The starting design is a 70-residue minibinder that lies along the edge of a β-sheet in its target, 8-oxo-dGTP diphosphatase from Rhodobacterales.

Target sequence: MNFRGAKIILFLGDDLLILRRDHTEGIPWPGYLDFPGGAREPGETGMECALRETIEEVGLDLGPEALSWELFYDGLWYFAAHLPASRVDDVVWGGEGEGWMMMSPEEFIAREDAIPHFRSVLRDYMDARDAR

Starting binder sequence: MTVEVRAGDEVLEVEIPDLPGNFIYILSWDGITVRIYGGDADEPTEEDLELAREIAREAMEAARELLRRR

Predicted starting complex, target first:
Amino acid sequence: MNFRGAKIILFLGDDLLILRRDHTEGIPWPGYLDFPGGAREPGETGMECALRETIEEVGLDLGPEALSWELFYDGLWYFAAHLPASRVDDVVWGGEGEGWMMMSPEEFIAREDAIPHFRSVLRDYMDARDAR
Amino acid sequence: MTVEVRAGDEVLEVEIPDLPGNFIYILSWDGITVRIYGGDADEPTEEDLELAREIAREAMEAARELLRRR
């Protein structure tokens, strides 16, 4: 399937691991809050892309079994993973962009400086999960 | 527009005429996959994508309810 990239809704405990995008002029969404993830490389599946980007950006080596929920929408794959809060200690910042932080899903959905369609995807995921 | 719901070896397809679609929306959860795809139109509008999201959510809920009753 042709796709542009992959993103992961990554919980460490009850909070999300969130990235701050570079403020470089001319890039998409400069300085916005973002999920881990990025552009596909040739030959990758969406899952392989999400896993590779997570290692590169925040140093977490997830197995494919950690990814449970999957969504393909508008050229992007989205996945969700839930890891213990103690995995925050394993994060190794990859240096791209302006850093990482932990943020509640409710805060991310409410932030005007979070990428708008990611706020929508997260809201949909949380609503579906809560209705279980 | 075509809505495909897959659960294990079981597949249901429903064609919804007169709806736009040359786009792909796939939602997979709990062993159920809902795939929405359509004809040969151009890029989807925001309204097309919102409709697809709503249809997929409803299809997922219906499939989960039916499997729960088995």
């Amino acid at each position: 399937m042709n796709f542009r990239g992959a993103k992961i809704i990554l919980f460490l405990g009850d909070d999300l691991l969130i990235l701050r995008r570079d403020h470089t002029e001319g890039i998409p969404w400069p300085g916005y809050l973002d999920f881990p993830g990025g552009a596909r490389e040739p030959g990758e599946t969406g899952m392989e892309c999400a896993l590779r980007e997570t290692i590169e950006e925040v140093g977490l080596d997830l197995g494919p079994e950690a990814l449970s929920w999957e969504l393909f929408y508008d050229g992007l794959w989205y996945f969700a993973a839930h890891l213990p809060a103690s995995r925050v200690d394993d994060v190794v910042w990859g240096g791209e962009g302006e850093g990482w932080m932990m943020m509640s899903p409710e805060e991310f959905i409410a932030r005007e400086d979070a990428i708008p369609h990611f706020r929508s995807v997260l809201r949909d995921y949380m609503d579906a999960r809560d209705a279980r | 527009m075509t809505v495909e719901v897959r659960a294990g070896d079981e597949v249901l397809e429903v064609e919804i005429p007169d709806l736009p679609g040359n786009f792909i929306y796939i939602l997979s959860w709990d062993g159920i996959t809902v795939r929405i795809y359509g004809g040969d139109a151009d890029e989807p509008t925001e309204e097309d994508l919102e409709l697809a999201r709503e249809i997929a959510r409803e299809a997922m809920e219906a499939a989960r309810e039916l499997l729960r009753r088995r």

All structures and outcomes described here are computed predictions, plausible but untested by experiment.

The binder's third strand pairs with the target's sheet through backbone hydrogen bonds, from binder Ile26 to target Phe72 and from binder Ser28 to target Glu70. Its side chains alternate between the faces of the sheet. On one face, Ile24 and Ile26 meet target Met1 and Phe72. On the other, Tyr25, Leu27 and Trp29 cover target Trp69, Leu71 and Tyr73, with Trp29 also reaching a target helix. The binder's first helix adds Leu49 and Arg53 beside target Tyr73. Salt bridges join binder Arg53 to target Asp124 and binder Asp30 to target Arg132.

Each variant is made from, and compared with, the best design so far, called the reference.

## Variant 1

Tyr25→Ala/Leu27→Phe/Asp30→Glu alters the pairing strand and the loop after it. In the reference, Tyr25 rests on target Leu71 and Tyr73, Leu27 on target Trp69 and Leu71, and Asp30 pairs with target Arg132.

The combination is predicted to destabilize the complex and is discarded. The binder cannot be placed reliably, so its new contacts are unknown. Alanine may leave a gap and phenylalanine may crowd its neighbours, but the effects cannot be separated.

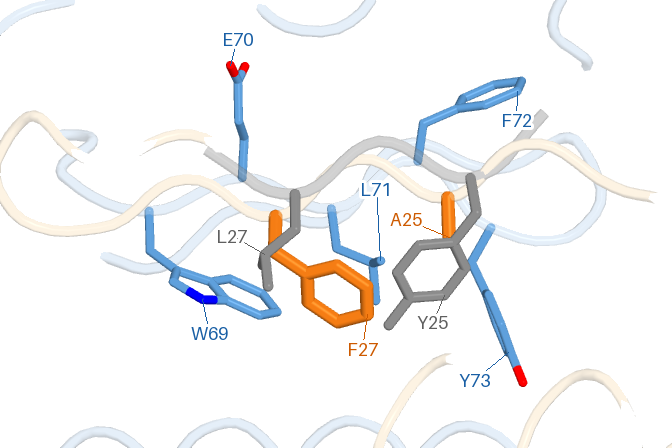
Leu27→Phe and Tyr25→Ala, with old side chains in gray, new ones in orange, and target Trp69, Glu70, Leu71, Phe72 and Tyr73 in blue. Here and below, any dashes link polar atoms that lie close in one sampled model; the text follows the consensus of the predictions, so the two can differ.

## Variant 2

Arg64→Gln removes a positive charge from the binder's first helix, where Arg64 lies against the similarly charged target Arg132.

Predicted affinity is essentially unchanged, and the reference stands. Gln64 only grazes Arg132. Any relief from repulsion may be offset by lost packing, or the contact may simply matter little.

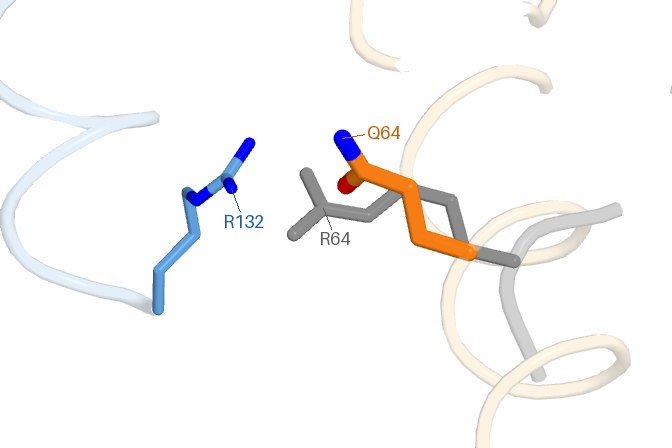
Arg64→Gln beside target Arg132.

## Variant 3

Tyr25→Asp/Asp30→Glu/Arg53→Lys replaces the ring lying on target Leu71 and Tyr73, along with the binder's salt-bridging residues. Asp30 pairs with target Arg132, while Arg53 pairs with target Asp124 and hydrogen-bonds to target Tyr73.

This variant is expected to reduce affinity and is not kept. No dependable bound arrangement emerges. The mutations at 30 and 53 preserve charge, which makes an acid on a hydrophobic patch the natural suspect, although salt bridges also depend on side-chain length and shape.

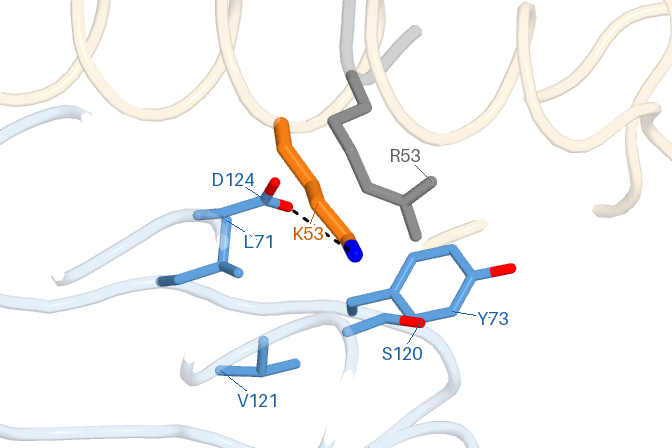
Arg53→Lys with target Leu71, Tyr73, Ser120, Val121 and Asp124.

## Variant 4

Tyr25→Phe/Leu27→Met/Leu49→Met changes residues that together cover the target strand: Tyr25 over Leu71 and Tyr73, Leu27 over Trp69 and Leu71, and Leu49 over Tyr73.

Although each exchange is conservative, together they are predicted to destabilize the complex, and they are dropped. The binder's position becomes uncertain. Hydrophobicity alone seems insufficient here; the tyrosine hydroxyl or the branched shape of leucine may matter.

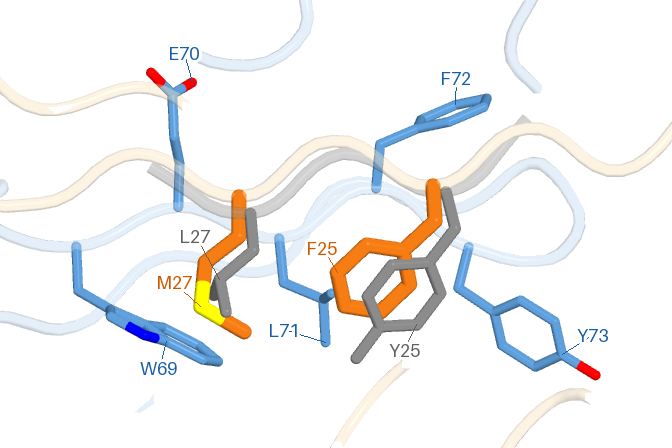
Tyr25→Phe and Leu27→Met opposite target Trp69, Glu70, Leu71, Phe72 and Tyr73.

## Variant 5

In Tyr37→Val/Leu49→Trp/Met60→Leu, only Leu49 starts at the interface, against target Tyr73. Tyr37 in the fourth strand and Met60 in the first helix have no lasting contact with the target.

No appreciable change in affinity is expected, so the reference remains. Trp49 touches target Asp74 as well as Tyr73, binder Trp29 gains target Tyr125, and Val37 and Leu60 stay out of contact. Either the added contacts contribute little, or a cost elsewhere cancels them.

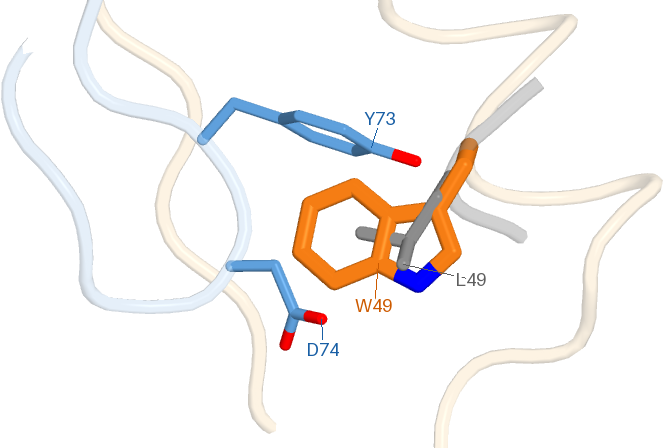
Leu49→Trp next to target Tyr73 and Asp74.

## Variant 6

Arg53→Tyr acts alone on the helix residue that hydrogen-bonds to target Tyr73 and forms a salt bridge with target Asp124.

The mutation is predicted to destabilize the complex, and Arg53 is retained. The variant has no well-defined binding mode. A neutral, rigid ring cannot reproduce arginine's charge and flexible reach, so loss of the salt bridge is a likely cause.

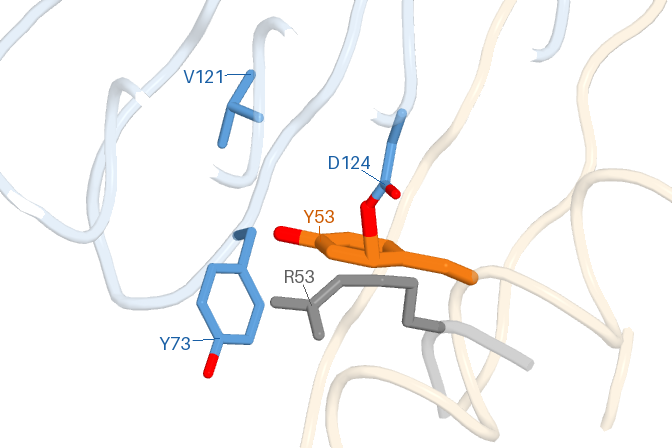
Arg53→Tyr with target Tyr73, Val121 and Asp124.

## Variant 7

Leu27→Lys puts a positive charge in the pairing strand, where leucine nestles against target Trp69 and Leu71.

Reduced affinity is expected, and the reference is unchanged. The new contacts cannot be assigned with confidence. Placing an amino group against these nonpolar side chains probably strips it of water without offering a compensating partner.

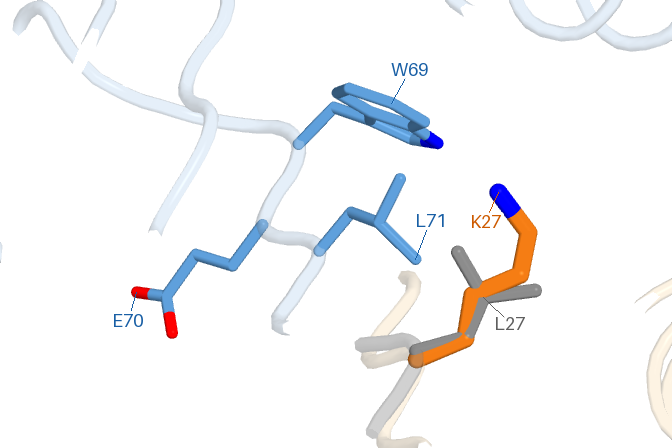
Leu27→Lys, with the variant overlaid on the earlier design's pose, near target Trp69, Glu70 and Leu71.

## Variant 8

Leu49→Trp now appears by itself, enlarging the helix residue that leans on target Tyr73.

It is predicted to stabilize the complex, and this variant becomes the reference. Trp49 spans target Tyr73 and Asp74, and its broad indole ring probably buries more surface than leucine does. The comparison with variant 5 suggests that Tyr37→Val, Met60→Leu or both masked the benefit there.

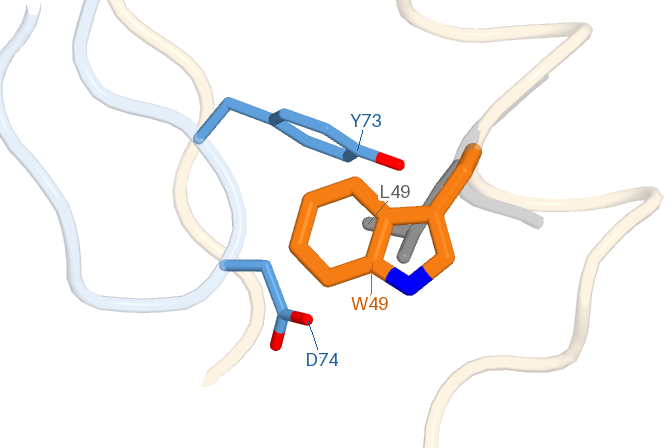
Leu49→Trp against target Tyr73 and Asp74.

## Variant 9

Leu27→Glu introduces a negative charge in place of the leucine contacting target Trp69 and Leu71.

This is expected to reduce affinity, so leucine stays. Again, no trustworthy placement is found. Since lysine and glutamate fare alike, the patch appears to disfavor charge of either sign.

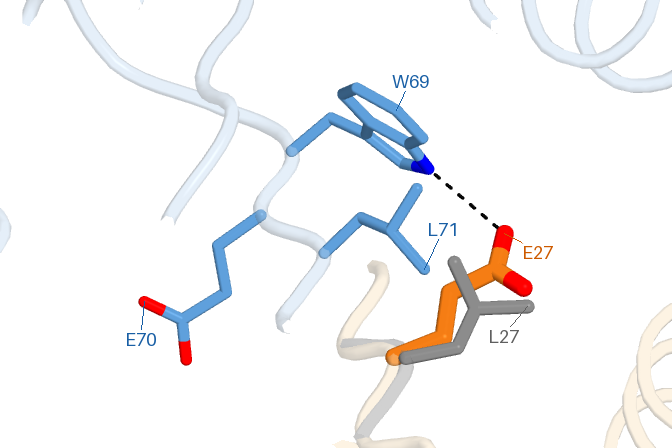
Leu27→Glu facing target Trp69, Glu70 and Leu71.

## Variant 10

Ile24→His/Arg35→Glu/Asp42→Glu involves the pairing strand, the fourth strand and a loop. Ile24 sits against target Met1 and Phe72, whereas Arg35 and Asp42 make no persistent target contact.

The set is expected to enhance affinity greatly, and all three mutations pass into the new reference. His24 keeps isoleucine's partners, and neither glutamate engages the target, so the contacts do not explain the gain. The imidazole ring may suit Phe72, or the charge reversal at 35 may alter the binder's electrostatics, but no single mutation can be credited.

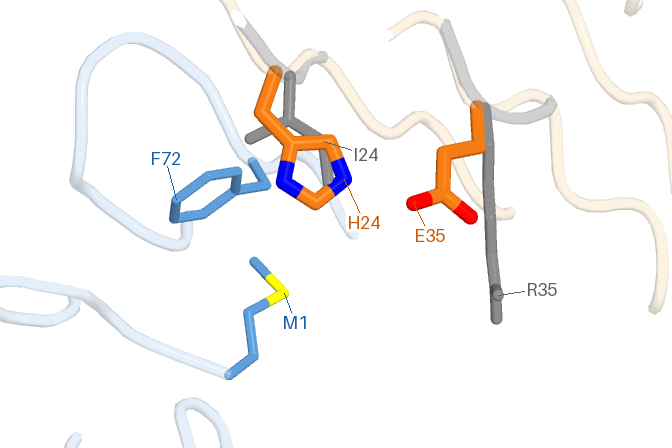
Ile24→His and Arg35→Glu, shown with target Met1 and Phe72.

## Variant 11

Thr2→Arg changes a residue in the binder's first strand that does not consistently touch the target.

The mutation is predicted to destabilize the complex and is set aside. Arg2 also lacks a target partner, leaving no direct explanation. Threonine favors β-strands, so the cost may lie in the binder's own fold.

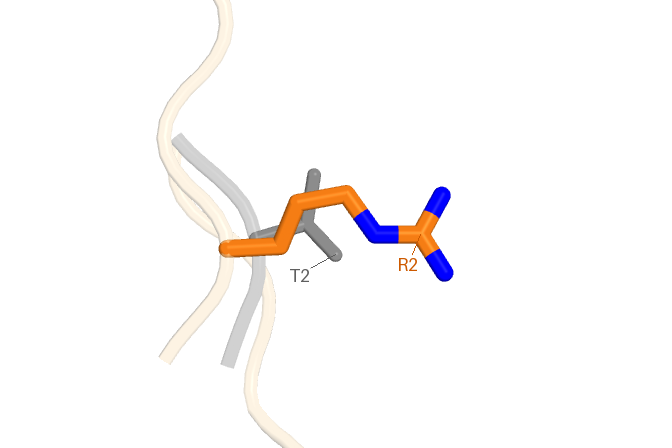
Thr2→Arg, with no target residue near enough to draw.

## Variant 12

Tyr25→Phe/Leu27→Arg/Arg53→Leu returns to the interface. In the current reference, Tyr25 contacts target Leu71 and Tyr73, Leu27 contacts target Trp69, and Arg53 pairs with target Asp124.

A large reduction in affinity is expected, and the variant is rejected. Its bound geometry is unresolved. Charge at position 27 and loss of Arg53 were each unfavorable alone, and both plausibly contribute here; the part played by Phe25 is unknown.

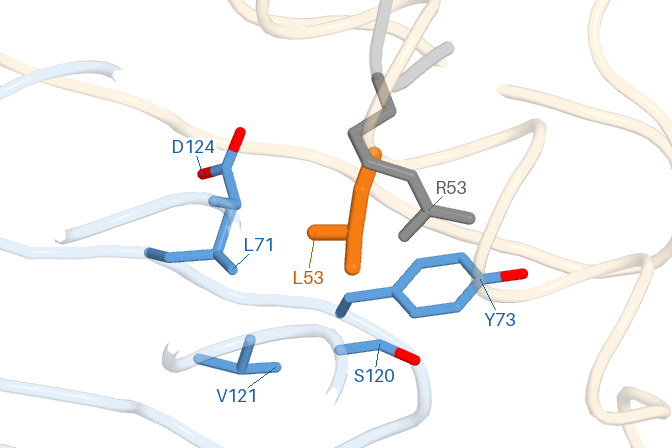
Arg53→Leu with target Leu71, Tyr73, Ser120, Val121 and Asp124.

## Variant 13

Ser28→Met/Trp29→Tyr/Trp49→Leu modifies the end of the pairing strand and restores the original residue at 49. Ser28 bonds through its backbone to target Glu70. Trp29 lies among target Trp69, Ala128, Arg129 and Arg132, and Trp49 covers target Tyr73 and Asp74.

These mutations are predicted to destabilize the complex and are not carried forward. Yet Tyr29 and Leu49 keep the same partners, and Met28 retains the backbone bond while packing against target Glu70 and Trp77. Binder Arg53 also gains contact with target Tyr73, and binder Arg57 forms a salt bridge to target Asp124. Smaller side chains may touch the same residues while burying less surface, an inference consistent with variant 8.

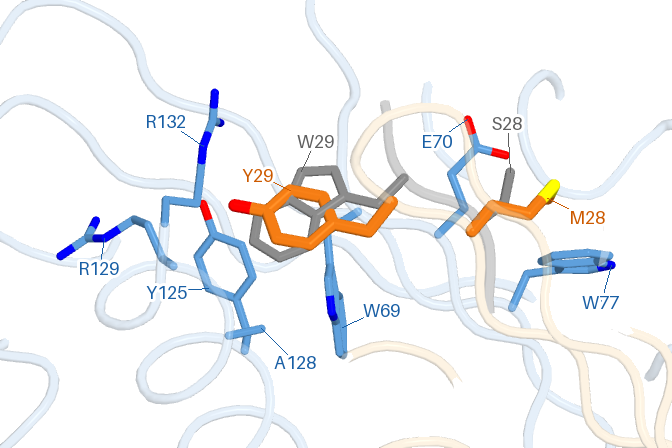
Trp29→Tyr and Ser28→Met among target Trp69, Glu70, Trp77, Tyr125, Ala128, Arg129 and Arg132.

## Variant 14

His24→Leu/Tyr25→Phe/Ile26→Ser changes consecutive strand residues. His24 meets target Met1 and Phe72, and Tyr25 meets target Leu71 and Tyr73. Ile26, besides its backbone bond, fits against target Met1, Phe72 and Trp77.

The variant is expected to reduce affinity sharply, and the reference holds. Leu24 and Phe25 preserve their contacts, but Ser26 keeps only the backbone bond to Phe72. New contacts from binder Leu27 to target Leu71 and binder Arg57 to target Asp124 do not compensate. Lost hydrophobic packing at 26 is the most visible explanation, though the other mutations may share responsibility.

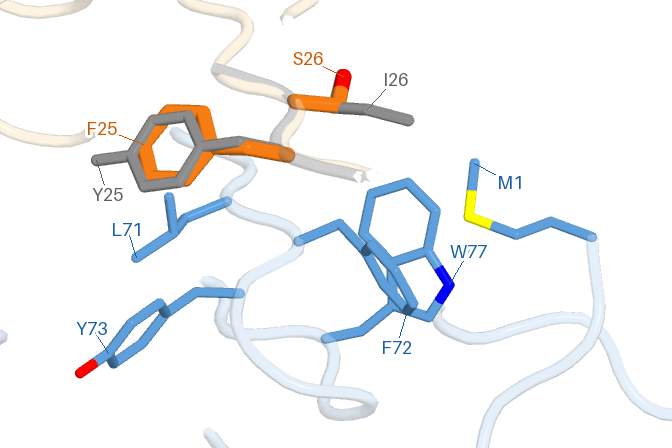
Ile26→Ser and Tyr25→Phe with target Met1, Leu71, Phe72, Tyr73 and Trp77.

## Variant 15

Val14→Phe/Leu19→Ile/Phe23→Leu exchanges hydrophobic residues in the second strand, a loop and the pairing strand. None is in regular contact with the target.

Together they are predicted to stabilize the complex, making this variant the reference. The new side chains also stay off the interface, and binder His24 loses its contact with target Met1. The contacts do not account for the improvement; repacking within the binder may support the pairing strand better.

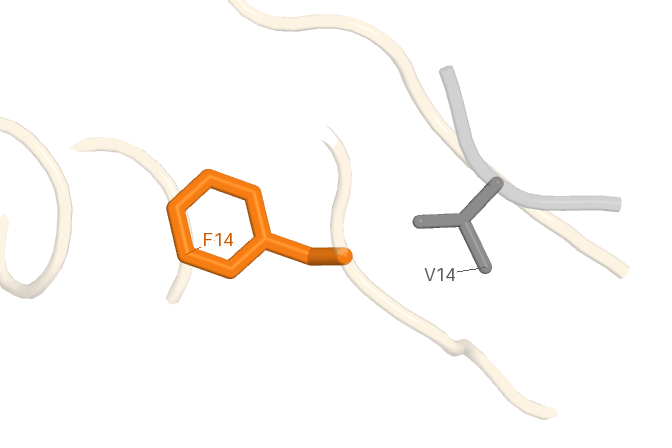
Val14→Phe, with the old binder overlaid on the new pose and no target residue close enough to show.

## Variant 16

His24→Tyr places a larger ring where histidine rests on target Phe72.

The mutation is expected to reduce affinity, and histidine is kept. Tyr24 touches target Met1 as well as Phe72, so lost contact is not the explanation. Histidine's size or polarity may fit this site better.

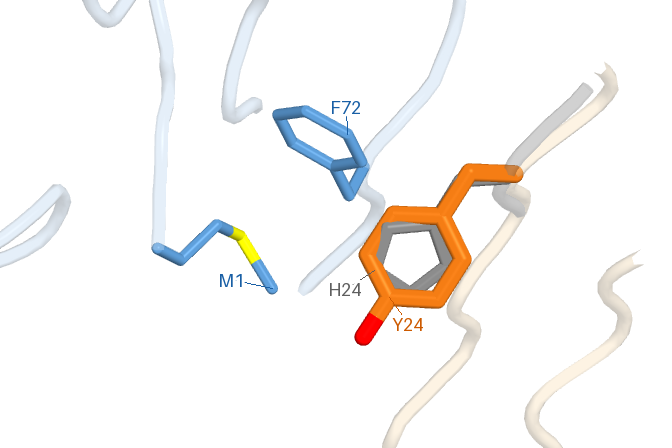
His24→Tyr beside target Met1 and Phe72.

## The resulting design

The best design overall is variant 15, which carries Val14→Phe/Leu19→Ile/Phe23→Leu/Ile24→His/Arg35→Glu/Asp42→Glu/Leu49→Trp. Its interface is modelled with confidence, and its mutations are expected to enhance affinity greatly over the starting design.

Final binder sequence: MTVEVRAGDEVLEFEIPDIPGNLHYILSWDGITVEIYGGDAEEPTEEDWELAREIAREAMEAARELLRRR

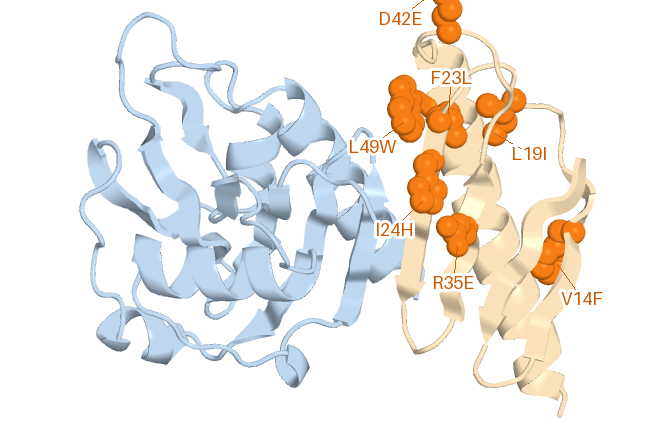
The whole final complex, with the target in pale blue, the binder in pale orange and side chains that differ from the start as orange spheres.

The predictions favor a binder strand that pairs with the backbone of target Glu70 and Phe72 and covers both faces of the sheet. On the Phe72 face, they prefer histidine to tyrosine at binder position 24 and appear to want a hydrophobic residue such as isoleucine at 26. On the other face, they favor nonpolar Leu27 against target Trp69, flanked by aromatic Tyr25 and Trp29, although these two were changed only alongside other residues. From the binder's helix, they favor a large tryptophan at 49 over target Tyr73 and Asp74, and arginine at 53 opposite target Asp124. Binder Asp30 keeps its salt bridge to target Arg132, while the charge at 64 seems to matter little.

The changes to avoid are charge at position 27, loss of Arg53 and, less certainly, small or polar replacements at 25 and 26. Residues away from the interface also shift predicted affinity in either direction, and an added contact does not by itself make a better design.